# Designing a minibinder against a Pseudomonadota ester cyclase

Target, an ester cyclase from Pseudomonadota: MPTLQDVYLACLDCLNRQAFDELGTFVDDTVEHNGRPFGLSGYRDMLVNDFADIPDLRFEADILVSDANRIAARLSFDCTPKAAFMGLPVNGRKVQFCEHVFYEFGHNKIRRVWSVIDKAAIEHPLG

Starting minibinder: MIKYISLAGLASLDSEQRKYIREFFREFFEDFKEQFLEEAKESEESRELLEAIEKVFDEFLELLS

Structure prediction before any mutation:
């Protein structure tokens, strides 16, 4: 049987393959993101837009801490936003940053997500 | 250091793993708070968001104490 971490890593692979039609395998229909009720369609739309804005986006987990139904992760990124990103004028420069994200799962699907990106790591090189 | 840690085997975690996880959660919550503190001043929903995630982190830190 796959562990919860195995399930989550499969989800990241799904994202990195941009297999958005498979996202419902990993994300619950009623998923919330930072307190907002995105639903599966809203969550998918966010990711579609992220990859449109950052064509070389790739999700890599460098820290995972889990229990039976929850995962806390640090994700590392090394990518090239085409234009503005988080209100910063990145404009085609390669940037490195991390995201801290916490997930609650139900029935092996993501139900709630808390996410924060270390904006300072992007802002310092620009500035 | 060990990057992928399951708390399902909490009793088998050594003191270095526990310290590593505590530091990770502390950094996580501080980053989250720094980003959302301004929104919390203007929105009860954002204030509730910060309180919910803080409670989760406190629960994890207690398990590791």

All structures and binding outcomes described here are computed, and none is measured.

## Helix 2 and the binder's strand

What happens when the starting binder takes F to H at position 24 and F to R at position 57?

Result: The mutant ranks lower and cannot be placed reliably on the target. Binder F24, in helix 2, lies against target I63, V65, A72, A73, R74 and H100, while F57 in helix 3 only grazes target F102. Polar replacements probably suit this largely nonpolar surface poorly, though either mutation could be responsible.

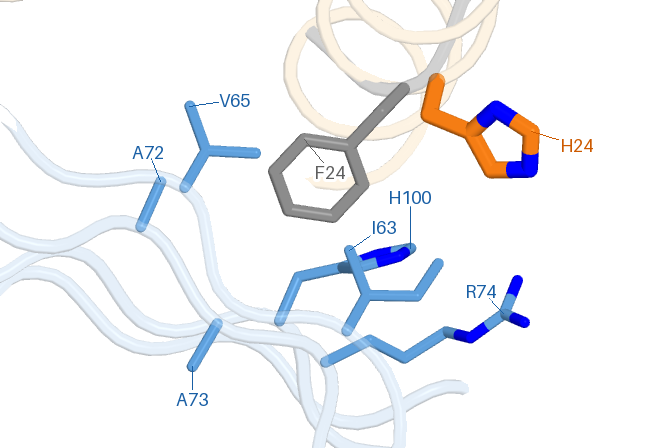
F to H at position 24, overlaid on the earlier pose, with the old side chain gray, the new one orange, and target residues including I63, V65 and H100 blue. Only one of the repeated predictions is pictured each time, with dashes for its possible hydrogen bonds; a bond that most other predictions lack is treated as absent in the text.

How does helix 2 respond to F to V at position 28 with Q to M at position 35?

Result: Predicted affinity is lower, and no dependable binding geometry emerges. Originally, binder F28 covers target H100, V101 and F102, and binder Q35 touches target V116. Valine may be too short to replace the ring, but the pair does not isolate that effect.

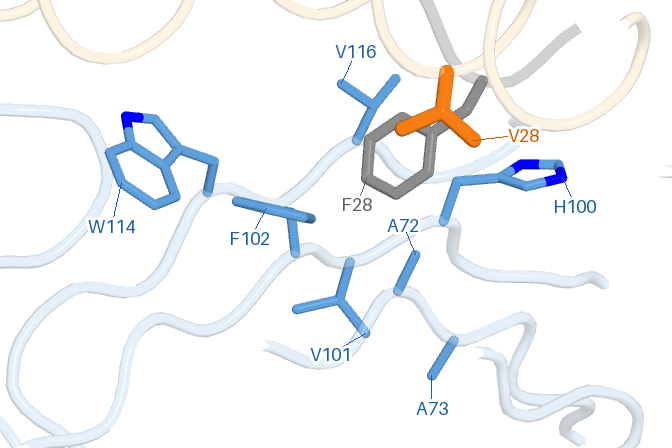
F to V at position 28, near target H100, V101 and F102.

What does K to L at position 3 do in the binder's strand?

Result: This is a large predicted loss, leaving the pose uncertain. Binder K3 rests against target D62 and shares a backbone hydrogen bond with target L64. Leucine removes a positive charge but can form the same backbone bond, so the contacts do not fully explain the drop.

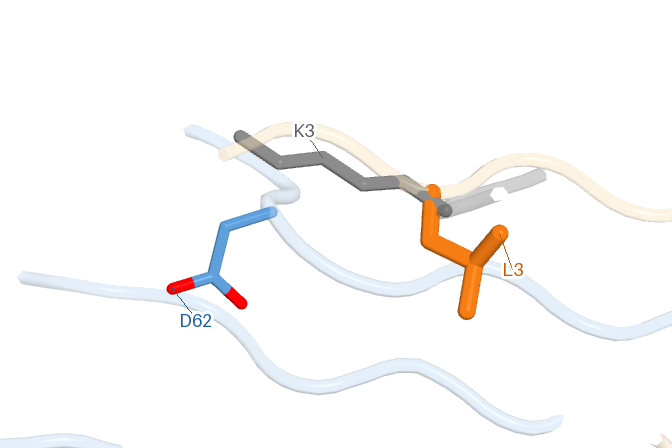
K to L at position 3, beside target D62.

How does F to N at position 36, in helix 2, fare?

Result: The mutant is less likely to bind, by the model, and has no trustworthy pose. Binder F36 only brushes target N34 and S115, which explains little. Its ring may help support the binder's own fold.

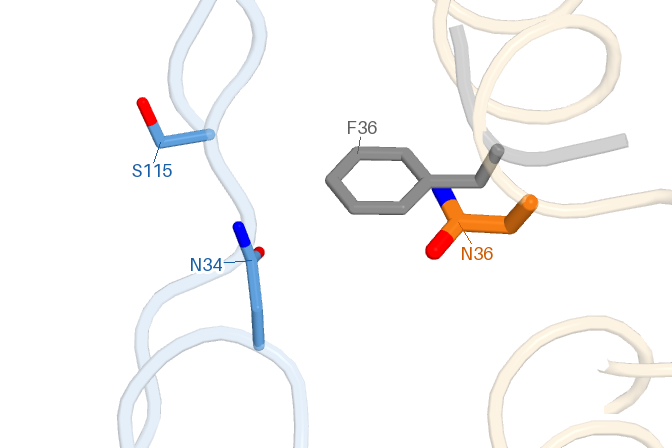
F to N at position 36, near target N34 and S115.

What follows from F to Q at position 28 alone?

Result: It ranks far lower, with no reliable placement. Glutamine puts a polar amide where the binder's ring meets target H100, V101 and F102, suggesting that this patch needs hydrophobic cover.

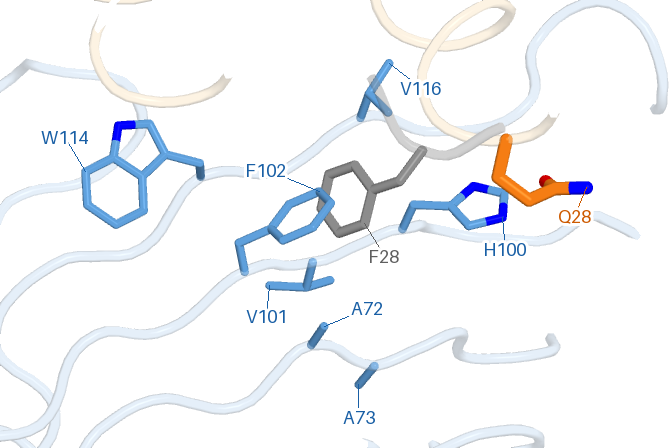
F to Q at position 28, facing target H100, V101 and F102.

And F to Q at position 24?

Result: This is predicted to be very damaging, so the starting design remains the current lead. The mutant's contacts are uncertain. Both glutamine and the earlier histidine are more polar than phenylalanine, and probably replace its packing over target I63, V65 and A72 poorly.

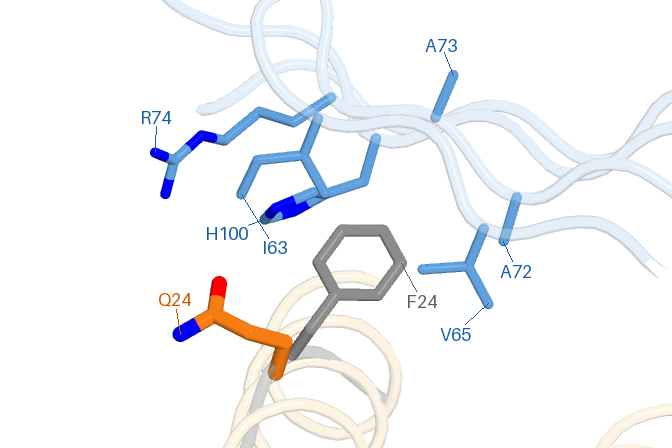
F to Q at position 24, overlaid on the earlier pose by target I63, V65 and A72.

## Helix 3 and its surroundings

What is the effect of F to K at position 29 with V to F at position 56?

Result: Predicted affinity is much higher, and this mutant becomes the current lead. In helix 3, binder V56 reaches only target F102, whereas F56 also spans target V65, S66, D67, R70 and A72. Binder F32 gains target H100, V101 and F102, although binder L7 and F25 lose some packing. Position 29 makes no lasting target contact in either form, so the added ring is the likelier cause, but neither mutation is tested alone.

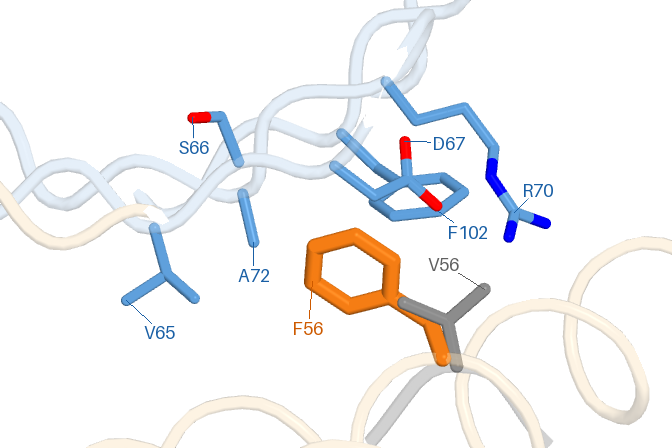
V to F at position 56, with the old binder overlaid on the new pose by target V65, R70 and F102.

How does the current lead respond to K to R at position 3 with F to A at position 56?

Result: The mutant ranks far lower and lacks a credible pose. Alanine cannot span target V65, A72 and F102 as the ring does, which plausibly explains the loss. Arginine keeps the positive charge near target D62 but may also contribute.

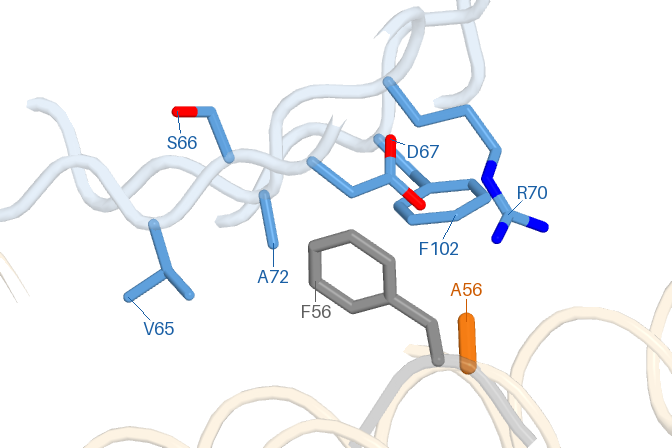
F to A at position 56, overlaid on the earlier pose by target V65, A72 and F102.

What about Y to Q at position 20 with L to S at position 49?

Result: The pair brings a predicted loss. Binder Y20, in helix 2, leans on target I63, while Q20 finds no stable partner. Binder L49 touches target F102 and W114; serine keeps W114 and hydrogen-bonds to it but loses F102. The new bond apparently cannot repay the lost packing.

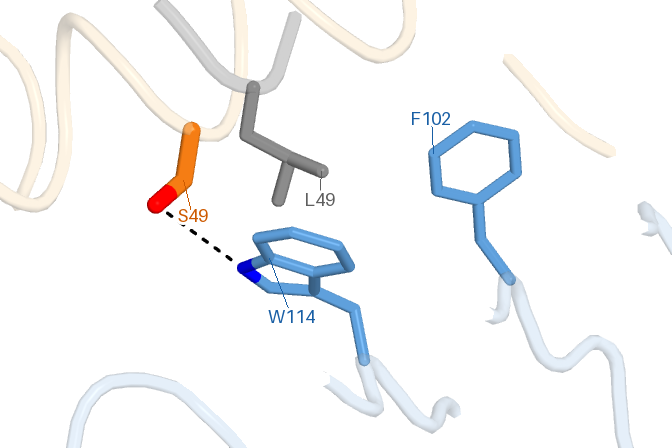
L to S at position 49, beside target F102 and W114.

What comes of L to M at position 7, in helix 1, with E to F at position 45, in helix 3?

Result: Predicted affinity is lower. Binder M7 keeps the backbone bond to target S66 and adds contact with target D67. Binder F45 removes a negative charge near target E32 and meets target N34, G35 and W114, while binder F36 loses W114. These mostly favorable-looking changes leave the outcome unexplained.

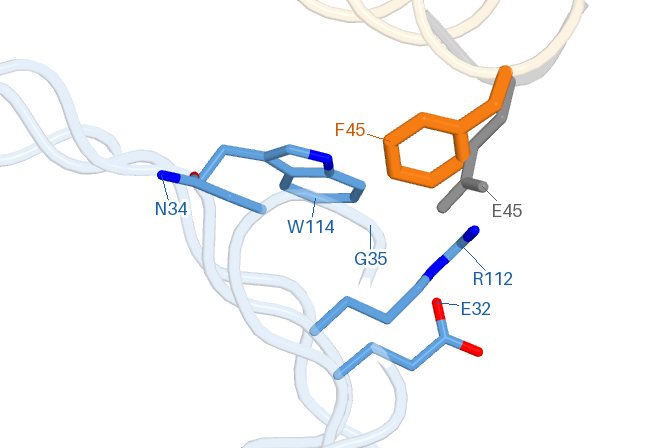
E to F at position 45, near target E32, N34 and W114.

## Strand packing and polar contacts

Does Y to L at position 4 alter the prediction?

Result: The mutation is predicted to be tolerated, but is not carried forward. Binder Y4 touches target L9 and L64, and leucine retains only L64. The contact with target L9 therefore seems dispensable.

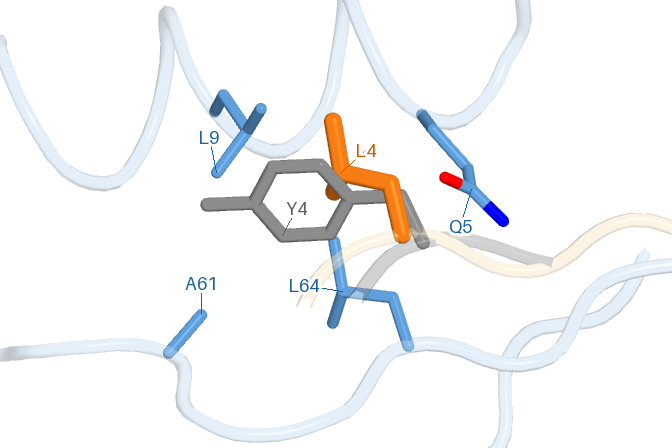
Y to L at position 4, near target L9 and L64.

How do E to D at position 45 and E to R at position 59 fare together?

Result: The mutant ranks about level, and the current lead stays. Binder D45 no longer sits close to target E32. At binder position 59, arginine turns repulsion from target D67 into a salt bridge but approaches the positive target R70, and binder F36 loses packing. These effects may cancel.

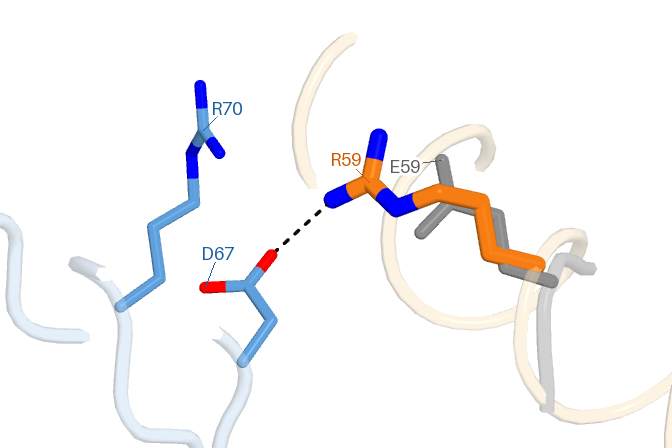
E to R at position 59, with target D67 and R70.

What happens with E to D at position 27 and I to F at position 53?

Result: Binding is less likely, by the model. Binder D27 preserves the salt bridge to target R74, and binder F53 touches target F102 as isoleucine does. Binder F36 loses target W114, perhaps through crowding, but the contacts give no clear cause.

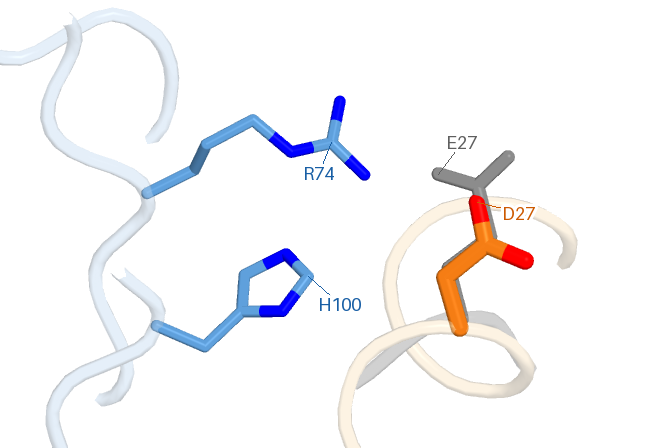
E to D at position 27, near target R74 and H100.

What does Q to A at position 35 change?

Result: Predicted affinity is essentially unchanged, and the mutation is not kept. Alanine gives up glutamine's hydrogen bond to the backbone of target S115 but still touches target V116, so that bond appears to add little.

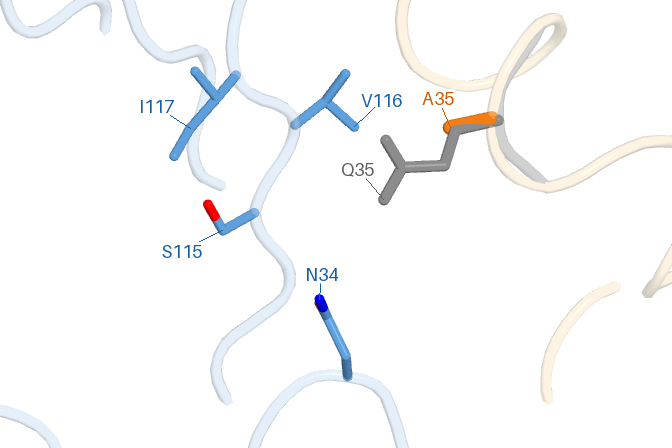
Q to A at position 35, beside target S115 and V116.

## Binder position 32 and the strand pairing

How does F to W at position 32, in helix 2, perform?

Result: It is predicted to be strongly damaging. Binder F32 nestles against target H100, V101, F102, W114 and V116, of which tryptophan keeps only F102 and W114. The larger ring probably cannot settle into the same space.

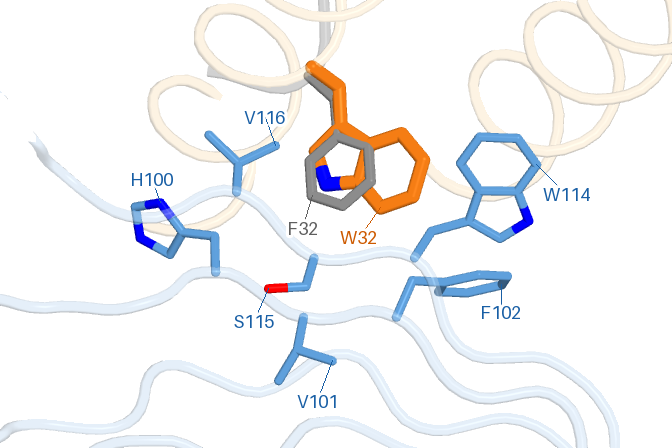
F to W at position 32, among target H100, F102, W114 and V116.

What does K to L at position 3 do in the current lead, which carries K29 and F56?

Result: It gives a large predicted gain and becomes the current lead. Binder L3 keeps the backbone bond to target L64 and trades packing against target D62 for a backbone bond to it. Binder Y4 gains packing and a hydrogen bond with target A61, and binder I21 meets target V65. Closer strand pairing may explain the gain. Because the same mutation ranks far lower in the starting design, its value appears to depend on the residues at 29 and 56.

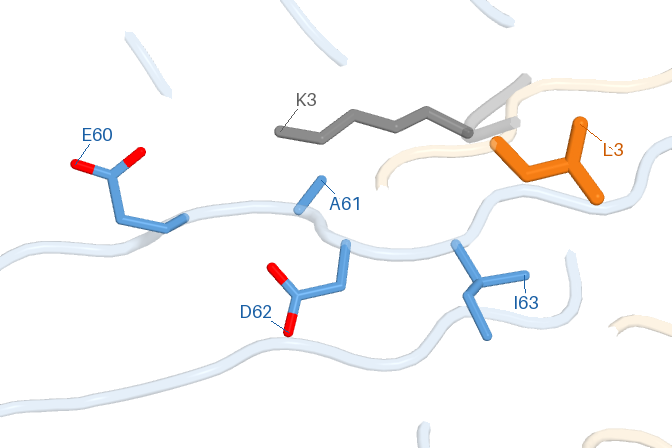
K to L at position 3, alongside target A61, D62 and I63.

What is the outcome of F to P at position 32?

Result: The mutant ranks far lower. Proline retains target W114 and V116 but loses target H100, V101 and F102, and binder D31 loses its hydrogen bond to H100. Lacking a backbone NH, proline may also distort helix 2.

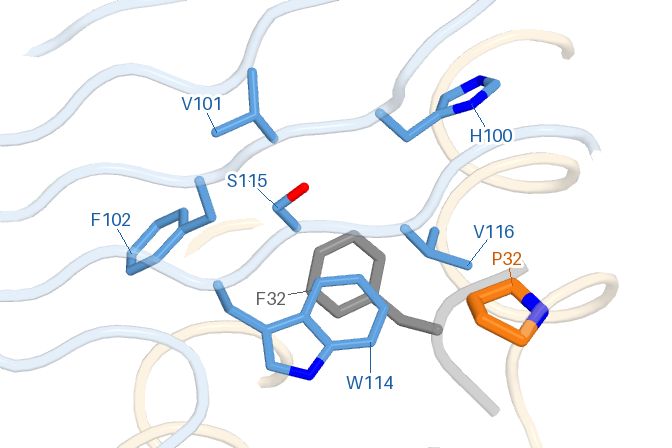
F to P at position 32, near target H100, W114 and V116.

And Y to R at position 20 with F to H at position 32?

Result: Predicted affinity is lower. Binder R20 still touches target I63 but brings positive charge near target R74. Binder H32 hydrogen-bonds to target H100 and keeps target V116, yet loses V101, F102 and W114. Repulsion, reduced packing or both could be responsible.

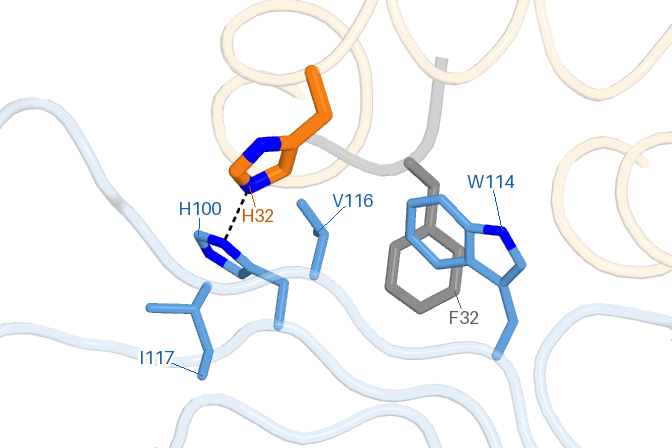
F to H at position 32, with the old binder overlaid on the new pose by target H100, W114 and V116.

## What this target wants from a binder

The best design combines K to L at position 3, F to K at position 29 and V to F at position 56. It ranks far higher than the start, with a confidently predicted interface.

Final sequence: MILYISLAGLASLDSEQRKYIREFFREFKEDFKEQFLEEAKESEESRELLEAIEKFFDEFLELLS

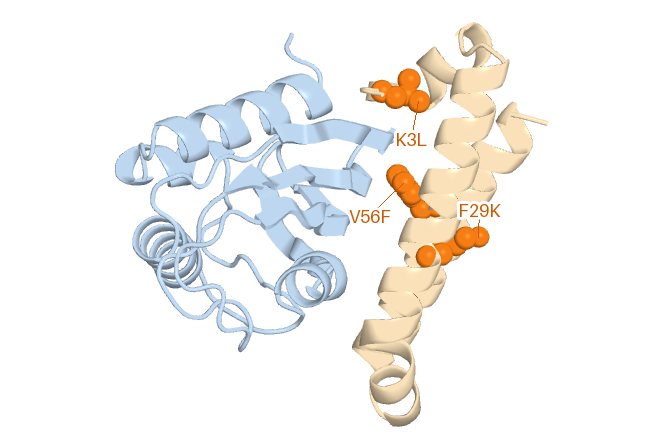
The final complex, with the target pale blue, the binder pale orange and side chains that differ from the start as orange spheres.

The predictions favor phenylalanines laid across the target's sheet. Binder F24 covers target I63, V65 and A72; binder F28 and F32 share target H100 to F102, with F32 extending to W114 and V116; and binder F56 bridges target V65 and F102. Fit seems to matter as much as bulk, since both tryptophan and proline at 32 rank far lower.

They also favor backbone pairing of binder positions 3 to 5 with target D62, L64 and S66, with leucine preferred at 3 once K29 and F56 are present. Binder position 4 tolerates leucine, and 35 tolerates alanine.

The predictions argue against glutamine at binder positions 24 and 28 and asparagine at 36. Paired mutations suggest, less firmly, avoiding polar replacements at 20 and 49 and a small side chain at 56. Extra hydrogen bonds or salt bridges bring no predicted gain in the mutants that also give up packing on the target's aromatic F102 or W114.